# Reading a nanobody interface on a SpoIIAA-like protein, one variant at a time

The target is a SpoIIAA-like protein from Bacillaceae, and the sequence shown may be a single domain of it. The binder is a nanobody, numbered here straight along its chain.

Target sequence: MLKKLNSSEANILEYEVTDGMSKAENDMLLRDLTQTMDKFGKVKLLVKLNDISVTEMEGFKERYIFAKEHLDKISKYAIVTDMKVAEAIQKVIDPITEMELKTFPPERENEARQWLR

Starting nanobody: QVQLVESGGGLVQAGDSLRLACAASGITLSSYTIGWFRQAPGKEREYIARISRYDDSTYYADSVKGRYTISRDNAKNTAYLQMNSLKPEDTANYYCAATELITGPTRPERYDYWGQGTQVTVSS

Here is the predicted structure of the unmutated complex.
């Protein structure tokens, strides 16, 4: 389930994902990113992952491919998740990119928001 | 206050080995990707190696691959760089650095914390 967080503002988009994301929800996220990029030029993204198994990585791969195709438009990408999911994410990331990407454990969620501001 | 302190540098002969240490305080070293960089006189800082915060995977620049080994001892909050088969061109100031970023880990500007360096001089 995808939820856009009320802490979203201007070029900072913040989402929460619980128990995976449907294709329709993923498409909505990608459209919201595109519309925000068109309006503001550059976007900063936070995604909080709750109750996500490492088997839900297909949706992440699609978002990463989208982000990679728009490297000059996504400046910072914060992922709030546990370490096991963070390990899986690292394995699919191409380290040669201009986008700054960090993972934060759930107890450091506020640090993730501060990093984007 | 975060500090990274390198040690173990010195003057050695070509073909010798050295082990550099990077002792951390103010952070838990295992929560960071640790990189080693070097800077020879008149040159830019060169990426050498890193150890991932996520799974302890190790990565090396081509110039040192097969000769250098990065490791970490979490109980001592210390990272190490084992340097074997040293050459005169390895002469440089060696720095450790720490980052939480997944992306751009070969770029010095992606690292938040830096040590002051330790000199390694390799004579022929």

Every structure and outcome below is computed by a prediction model; nothing has been tested in an assay.

The predicted site combines a helical surface (Met83, Ala86, Glu87, Gln90, Lys91 and Trp115), a loop running from Ile93 to Met99, and a strand from Glu100 to Thr103, with Arg108 nearby. The nanobody reaches it with two loops. In CDR2, Tyr54 lies against the helix and the target's Thr103, while Ser52 and Asp55 hydrogen-bond to Gln90. In CDR3, Leu101 and Ile102 supply greasy contacts, Glu100 pairs with the target's Arg108, and Arg107 and Arg110 both pair with Glu98.

Each variant below starts from the best design so far, and its substitutions are kept only if it is predicted to do better.

## 1. Pro105 to Tyr, Arg107 to Lys

Both substitutions are in CDR3. In the starting design, Pro105 rests against the target's Pro95, and Arg107 forms a salt bridge with Glu98. What happens when the proline becomes a large aromatic and the arginine becomes the other long, positive residue?

The pair is predicted to be very harmful, and the starting design remains the best. The model finds no pose it trusts, so the new contacts can't be read. Lysine keeps the positive charge, so charge alone doesn't account for the result, and the two changes can't be separated.

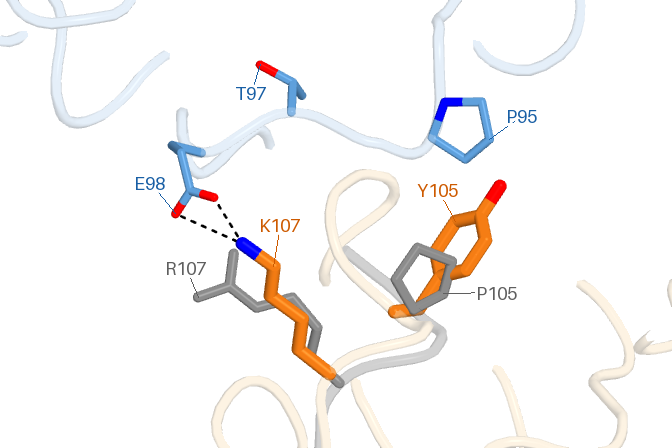
Close-up of Pro105 to Tyr and Arg107 to Lys near the target's Pro95, Thr97 and Glu98, with the old side chains gray, the new ones orange and the target's residues blue. Each close-up shows one of several predicted models, with close polar atoms joined by dashes; the description keeps to bonds found in a majority of the models.

## 2. Tyr54 to His, Asp55 to Thr

These neighbors sit in CDR2. Tyr54 covers Met83, Ala86, Glu87, Gln90 and Thr103 of the target and hydrogen-bonds to that threonine. Asp55 hydrogen-bonds to Gln90. The variant puts a smaller ring at 54 and an uncharged side chain at 55.

This too is predicted to be very harmful, so nothing is carried forward. No reliable pose emerges to show the new contacts. A likely factor is that histidine, smaller and more polar than tyrosine, covers the helix less well, though the change at 55 may share the blame.

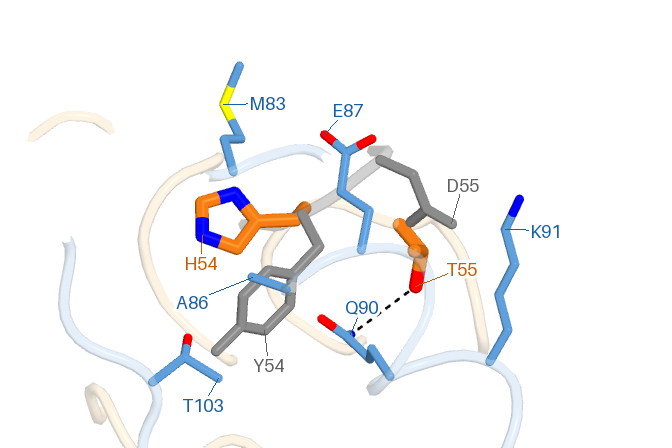
Close-up of Tyr54 to His and Asp55 to Thr, with the target's Met83, Ala86, Glu87, Gln90, Lys91 and Thr103.

## 3. Asp55 to Thr, Ile102 to Val

Asp55 to Thr returns, now with a change in CDR3. Ile102 packs against the target's Gln90, Ile93 and Leu101, and its backbone hydrogen-bonds to the backbone of Leu101. Valine is similar but one carbon smaller.

The model expects serious harm, and the starting design stays in place. Again there is no dependable pose. Valine would fill slightly less space among those residues, but that is a modest change for so large a drop. Losing Asp55's negative charge may matter more.

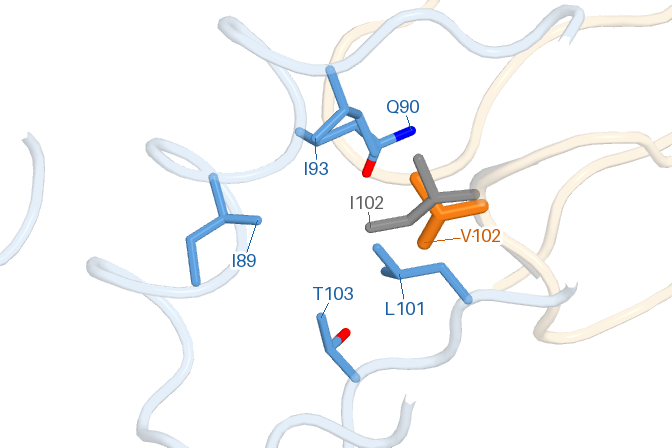
Close-up of Ile102 to Val, with the target's Ile89, Gln90, Ile93, Leu101 and Thr103.

## 4. Leu101 to Lys, Thr103 to Met

Both residues are in CDR3. The binder's Leu101 packs on Glu100, Lys102 and Trp115 of the target. The binder's Thr103 packs on Thr97 and Leu101, and its side chain hydrogen-bonds to the backbone of Met99 and Leu101. The variant puts a charge where there was grease, and grease where there was a small polar group.

It is predicted to be very harmful and is dropped. The model can't place it with confidence. One plausible reason is that methionine can't make the side-chain hydrogen bonds that threonine made.

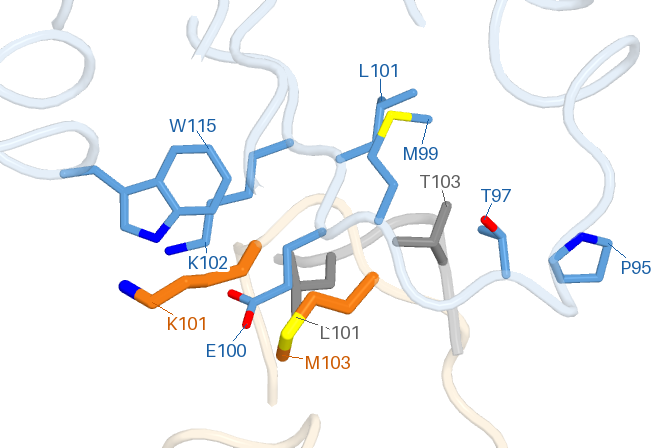
Close-up of Thr103 to Met and Leu101 to Lys, the variant laid onto the earlier design's pose, with the target's Pro95, Thr97, Met99, Glu100, Leu101, Lys102 and Trp115.

## 5. Asp55 to Asn, Arg110 to His

Asparagine is close to aspartate in shape but has no charge. Arg110, in CDR3, does several jobs: it forms a salt bridge with Glu98, hydrogen-bonds to that residue's backbone, and packs on the target's Glu100.

Large harm is predicted here as well, and the starting design still leads. The pose is too uncertain to read. Histidine is shorter than arginine and mostly uncharged at neutral pH, so it is probably a weaker partner for Glu98.

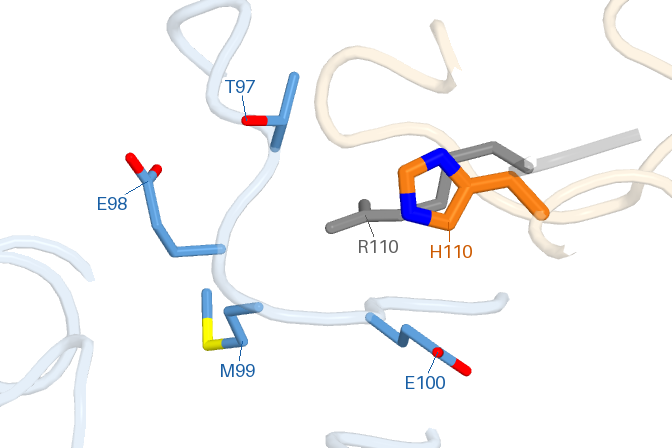
Close-up of Arg110 to His, with the target's Thr97, Glu98, Met99 and Glu100.

## 6. Arg50 to Tyr, Gly104 to Tyr

Arg50, in CDR2, only grazes the target's Pro95. Gly104, in CDR3, has no side chain to offer, but its backbone hydrogen-bonds to the backbone of Pro95. Both positions become tyrosine.

This variant is predicted to be helpful, and both substitutions are carried forward. Tyr50 still only grazes Pro95. Tyr104 keeps the backbone hydrogen bond and adds packing on Ile96, Thr97 and Glu98, while Pro105 loses its contact with Pro95. The gain probably comes from the new ring at 104, where the contacts grow, but the two changes were not tried apart.

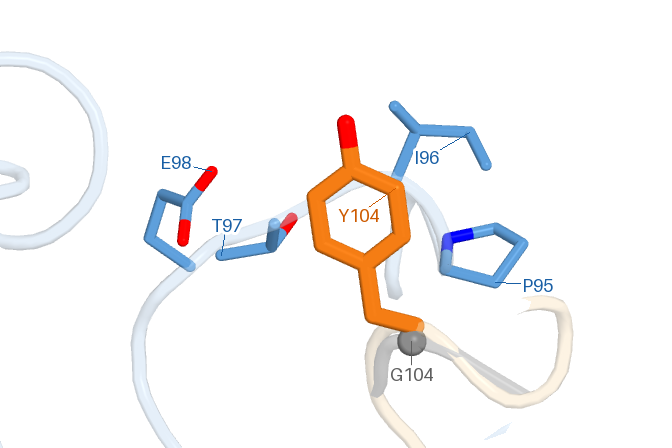
Close-up of Gly104 to Tyr, with the target's Pro95, Ile96, Thr97 and Glu98.

## 7. Ser57 to Arg, Arg107 to Lys

Ser57, at the end of CDR2, lightly touches Gln90. Arg107 still holds its salt bridge with Glu98, and lysine is tried there again.

The pair is predicted to be harmful, so the best design so far is unchanged. Lys107 does keep the salt bridge. Arg57 finds no lasting contact with the target, and the neighboring Arg53 loses its hydrogen bond to the target's Thr103. The contacts don't show which substitution costs more.

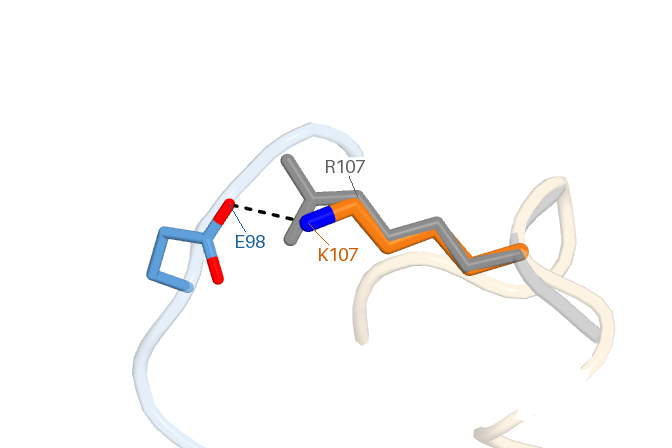
Close-up of Arg107 to Lys beside the target's Glu98.

## 8. Asp55 to Thr, Leu101 to Asn

Asp55 is hydrogen-bonded to Gln90, and the binder's Leu101 packs on Glu100, Lys102 and Trp115. Here both become small, uncharged polar residues.

Again the prediction is harmful, and neither change is kept. Thr55 gives up the bond to Gln90 and leans on Lys91 instead. Asn101 gains hydrogen bonds to Glu100 and to the backbone of the target's Leu101, but loses Trp115. The binder's Asp112 even picks up a salt bridge with Lys102. Those polar gains evidently don't compensate, perhaps because asparagine is a poor match for the greasy tryptophan.

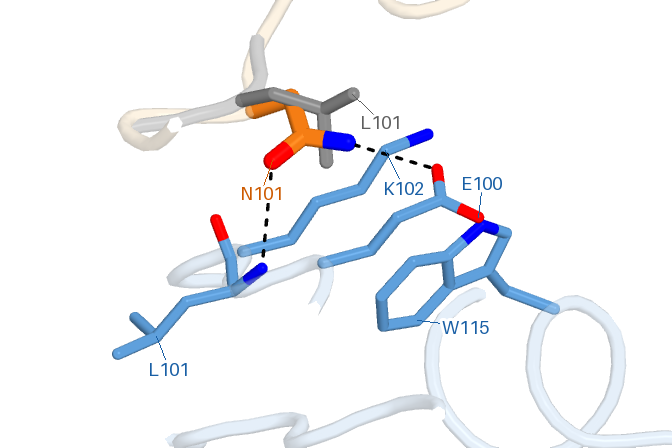
Close-up of Leu101 to Asn, with the target's Glu100, Leu101, Lys102 and Trp115.

## 9. Tyr54 to Trp, Tyr104 to Arg

Tyr54 still spans the helix and bonds to the target's Thr103. Tyr104 packs on Ile96, Thr97 and Glu98. One tyrosine becomes a larger aromatic, and the other a long positive chain.

The variant is predicted to be very harmful, and both tyrosines stay. No trustworthy pose is available. Tryptophan is bulkier than tyrosine and may not fit the same space, while arginine gives up the aromatic ring at 104. Either could contribute.

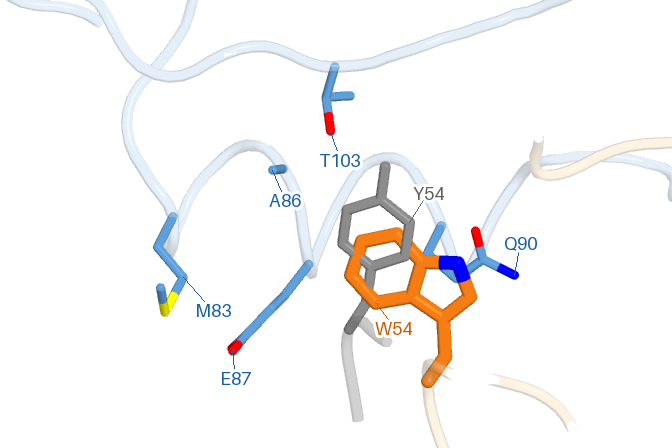
Close-up of Tyr54 to Trp, with the target's Met83, Ala86, Glu87, Gln90 and Thr103.

## 10. Asp55 to Asn, Ile102 to Leu

Asp55 bonds to Gln90, and Ile102 packs on Gln90, Ile93 and Leu101. Both replacements are conservative: one removes a charge, and the other rearranges a greasy side chain without changing its size.

Even so, the pair is predicted to be harmful, and the best design so far stands. Asn55 keeps the hydrogen bond to Gln90. Leu102 keeps Ile93, Leu101 and its backbone bond but loses Gln90, and Arg53 loses its bond to the target's Thr103. Losing the negative charge near Lys91 is one possible reason.

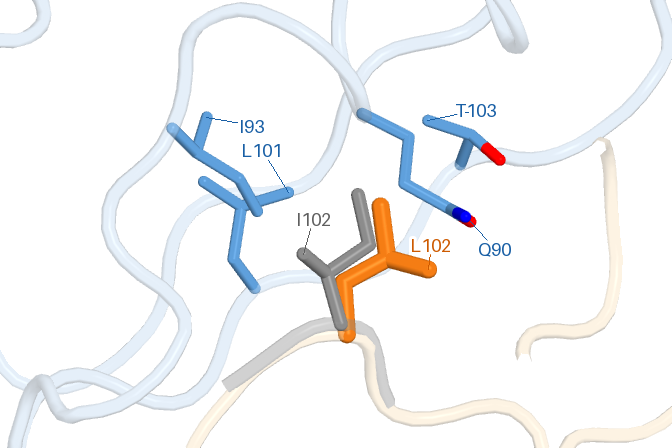
Close-up of Ile102 to Leu, with the target's Gln90, Ile93, Leu101 and Thr103.

## 11. Tyr50 to Ser, Tyr104 to Lys

Both positions that became tyrosine earlier change again. Tyr50 only grazes Pro95, whereas Tyr104 packs on Ile96, Thr97 and Glu98.

The outcome is predicted to be very harmful, so both tyrosines remain. The model offers no pose worth interpreting. Lysine could in principle attract Glu98, but it lacks tyrosine's aromatic ring, which is a likely part of the loss.

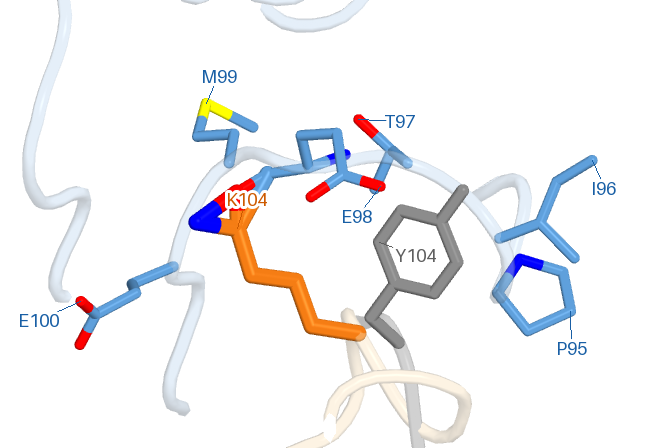
Close-up of Tyr104 to Lys, with the target's Pro95, Ile96, Thr97, Glu98, Met99 and Glu100.

## 12. Ser52 to Asn, Ile102 to Leu

In the best design so far, Ser52 has only a light touch on Gln90. Asparagine is longer and can still hydrogen-bond. Leucine at 102 returns with this new partner.

This time the pair is predicted to be helpful, and both substitutions are carried forward. Asn52 makes a hydrogen bond to Gln90. Leu102 packs on Gln90 and Leu101 and keeps its backbone bond, though it loses Ile93. Arg53 again loses its bond to Thr103, and the binder's Glu100 is no longer crowded by the target's like-charged Glu111. The firmer hold on Gln90 is the likeliest benefit.

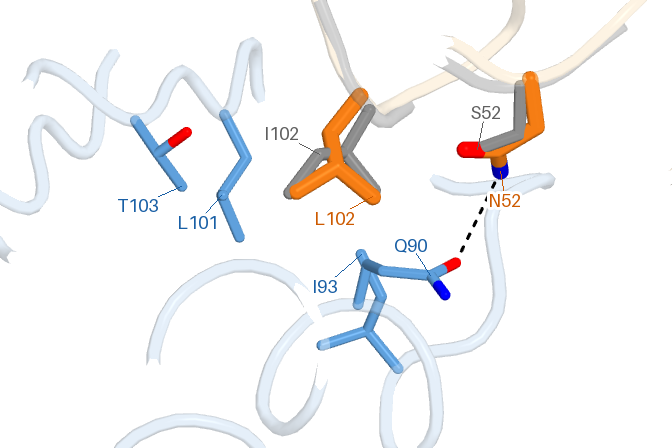
Close-up of Ile102 to Leu and Ser52 to Asn, with the target's Gln90, Ile93, Leu101 and Thr103.

## 13. Tyr54 to Asp, Asp55 to Thr

Tyr54 still provides the broad helix contact, and Asp55 still bonds to Gln90. The variant moves the acid one position along and removes the aromatic ring.

It is predicted to be very harmful, and the best design so far is kept. Asp54 reaches only Glu87 and Gln90, losing Met83, Ala86 and Thr103. Thr55 packs on Gln90 without the hydrogen bond. Pro105 regains Pro95, which is little compensation. Aspartate is small and shares Glu87's negative charge, so it probably suits this surface poorly.

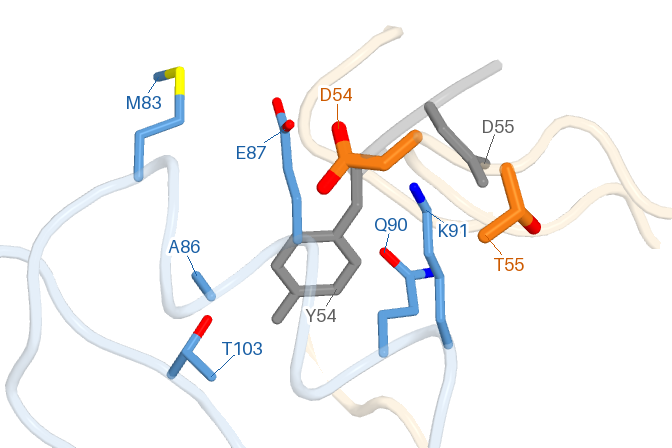
Close-up of Tyr54 to Asp and Asp55 to Thr, with the target's Met83, Ala86, Glu87, Gln90, Lys91 and Thr103.

## 14. Leu102 to Tyr, Arg107 to Trp

Leu102 packs on Gln90 and Leu101, and Arg107 pairs with Glu98. Both become large aromatics.

The model predicts great harm, and neither is adopted. It settles on no convincing pose. Tryptophan has no charge with which to answer Glu98, a probable cost, while tyrosine may be too bulky at 102.

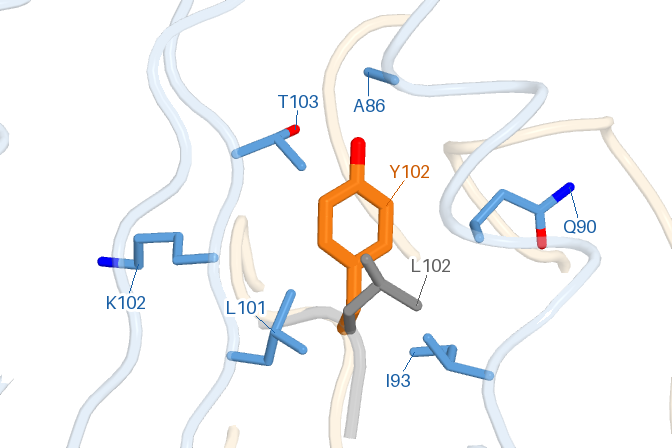
Close-up of Leu102 to Tyr, the variant laid onto the earlier design's pose, with the target's Ala86, Gln90, Ile93, Leu101, Lys102 and Thr103.

## 15. Tyr104 to Met, Arg107 to Tyr

Tyr104 packs on Ile96, Thr97 and Glu98 and bonds to Pro95 through its backbone. Arg107 holds its salt bridge with Glu98. Methionine is greasy and flexible; tyrosine is uncharged.

This is predicted to be very harmful, and both original residues stay. Met104 retains every listed contact of Tyr104, but Tyr107 makes no steady contact at all. The lost salt bridge is the clearest visible cause.

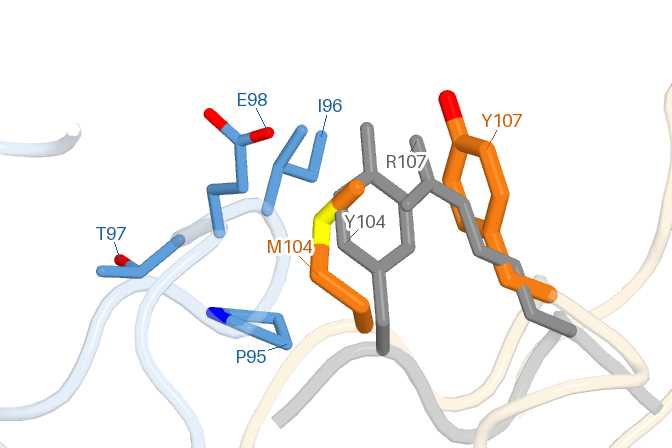
Close-up of Tyr104 to Met and Arg107 to Tyr, with the target's Pro95, Ile96, Thr97 and Glu98.

## The overall best design

The best design is the one from the twelfth variant. It differs from the start by Arg50 to Tyr, Ser52 to Asn, Ile102 to Leu and Gly104 to Tyr, and is predicted to be far better than the starting nanobody.

Final nanobody: QVQLVESGGGLVQAGDSLRLACAASGITLSSYTIGWFRQAPGKEREYIAYINRYDDSTYYADSVKGRYTISRDNAKNTAYLQMNSLKPEDTANYYCAATELLTYPTRPERYDYWGQGTQVTVSS

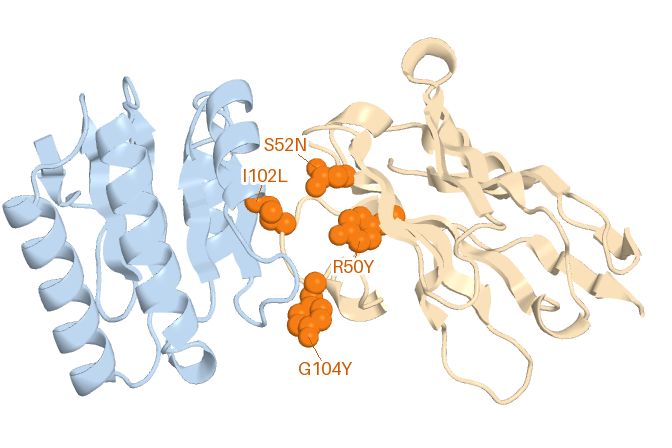
The whole final complex, with the target pale blue, the binder pale orange and the side chains that differ from the start shown as orange spheres.

## What this target wants from a binder

The predictions favor a tyrosine at 54 to cover the helix and reach the target's Thr103; histidine, tryptophan and aspartate all appeared in much worse variants. They favor aspartate at 55, where even asparagine, which can keep the bond to Gln90, never appeared in a better design. Asparagine at 52 adds a second hold on Gln90.

In CDR3, position 101 seems to want a greasy leucine near Trp115, and 102 a medium-sized greasy residue. Leucine at 102 appeared in both a worse and a better variant, so its partner matters. Threonine at 103 offers side-chain hydrogen bonds to the target's backbone. Tyrosine at 104 looks better than glycine, arginine, lysine or methionine, and arginines at 107 and 110 answer Glu98. Lysine at 107 can keep that salt bridge, yet neither variant carrying it did better.

What to avoid, then, is trimming the ring at 54, removing the charge at 55 or 107, or putting polar residues at 101. Because every variant changed two positions, these lessons remain provisional until each substitution is tried alone.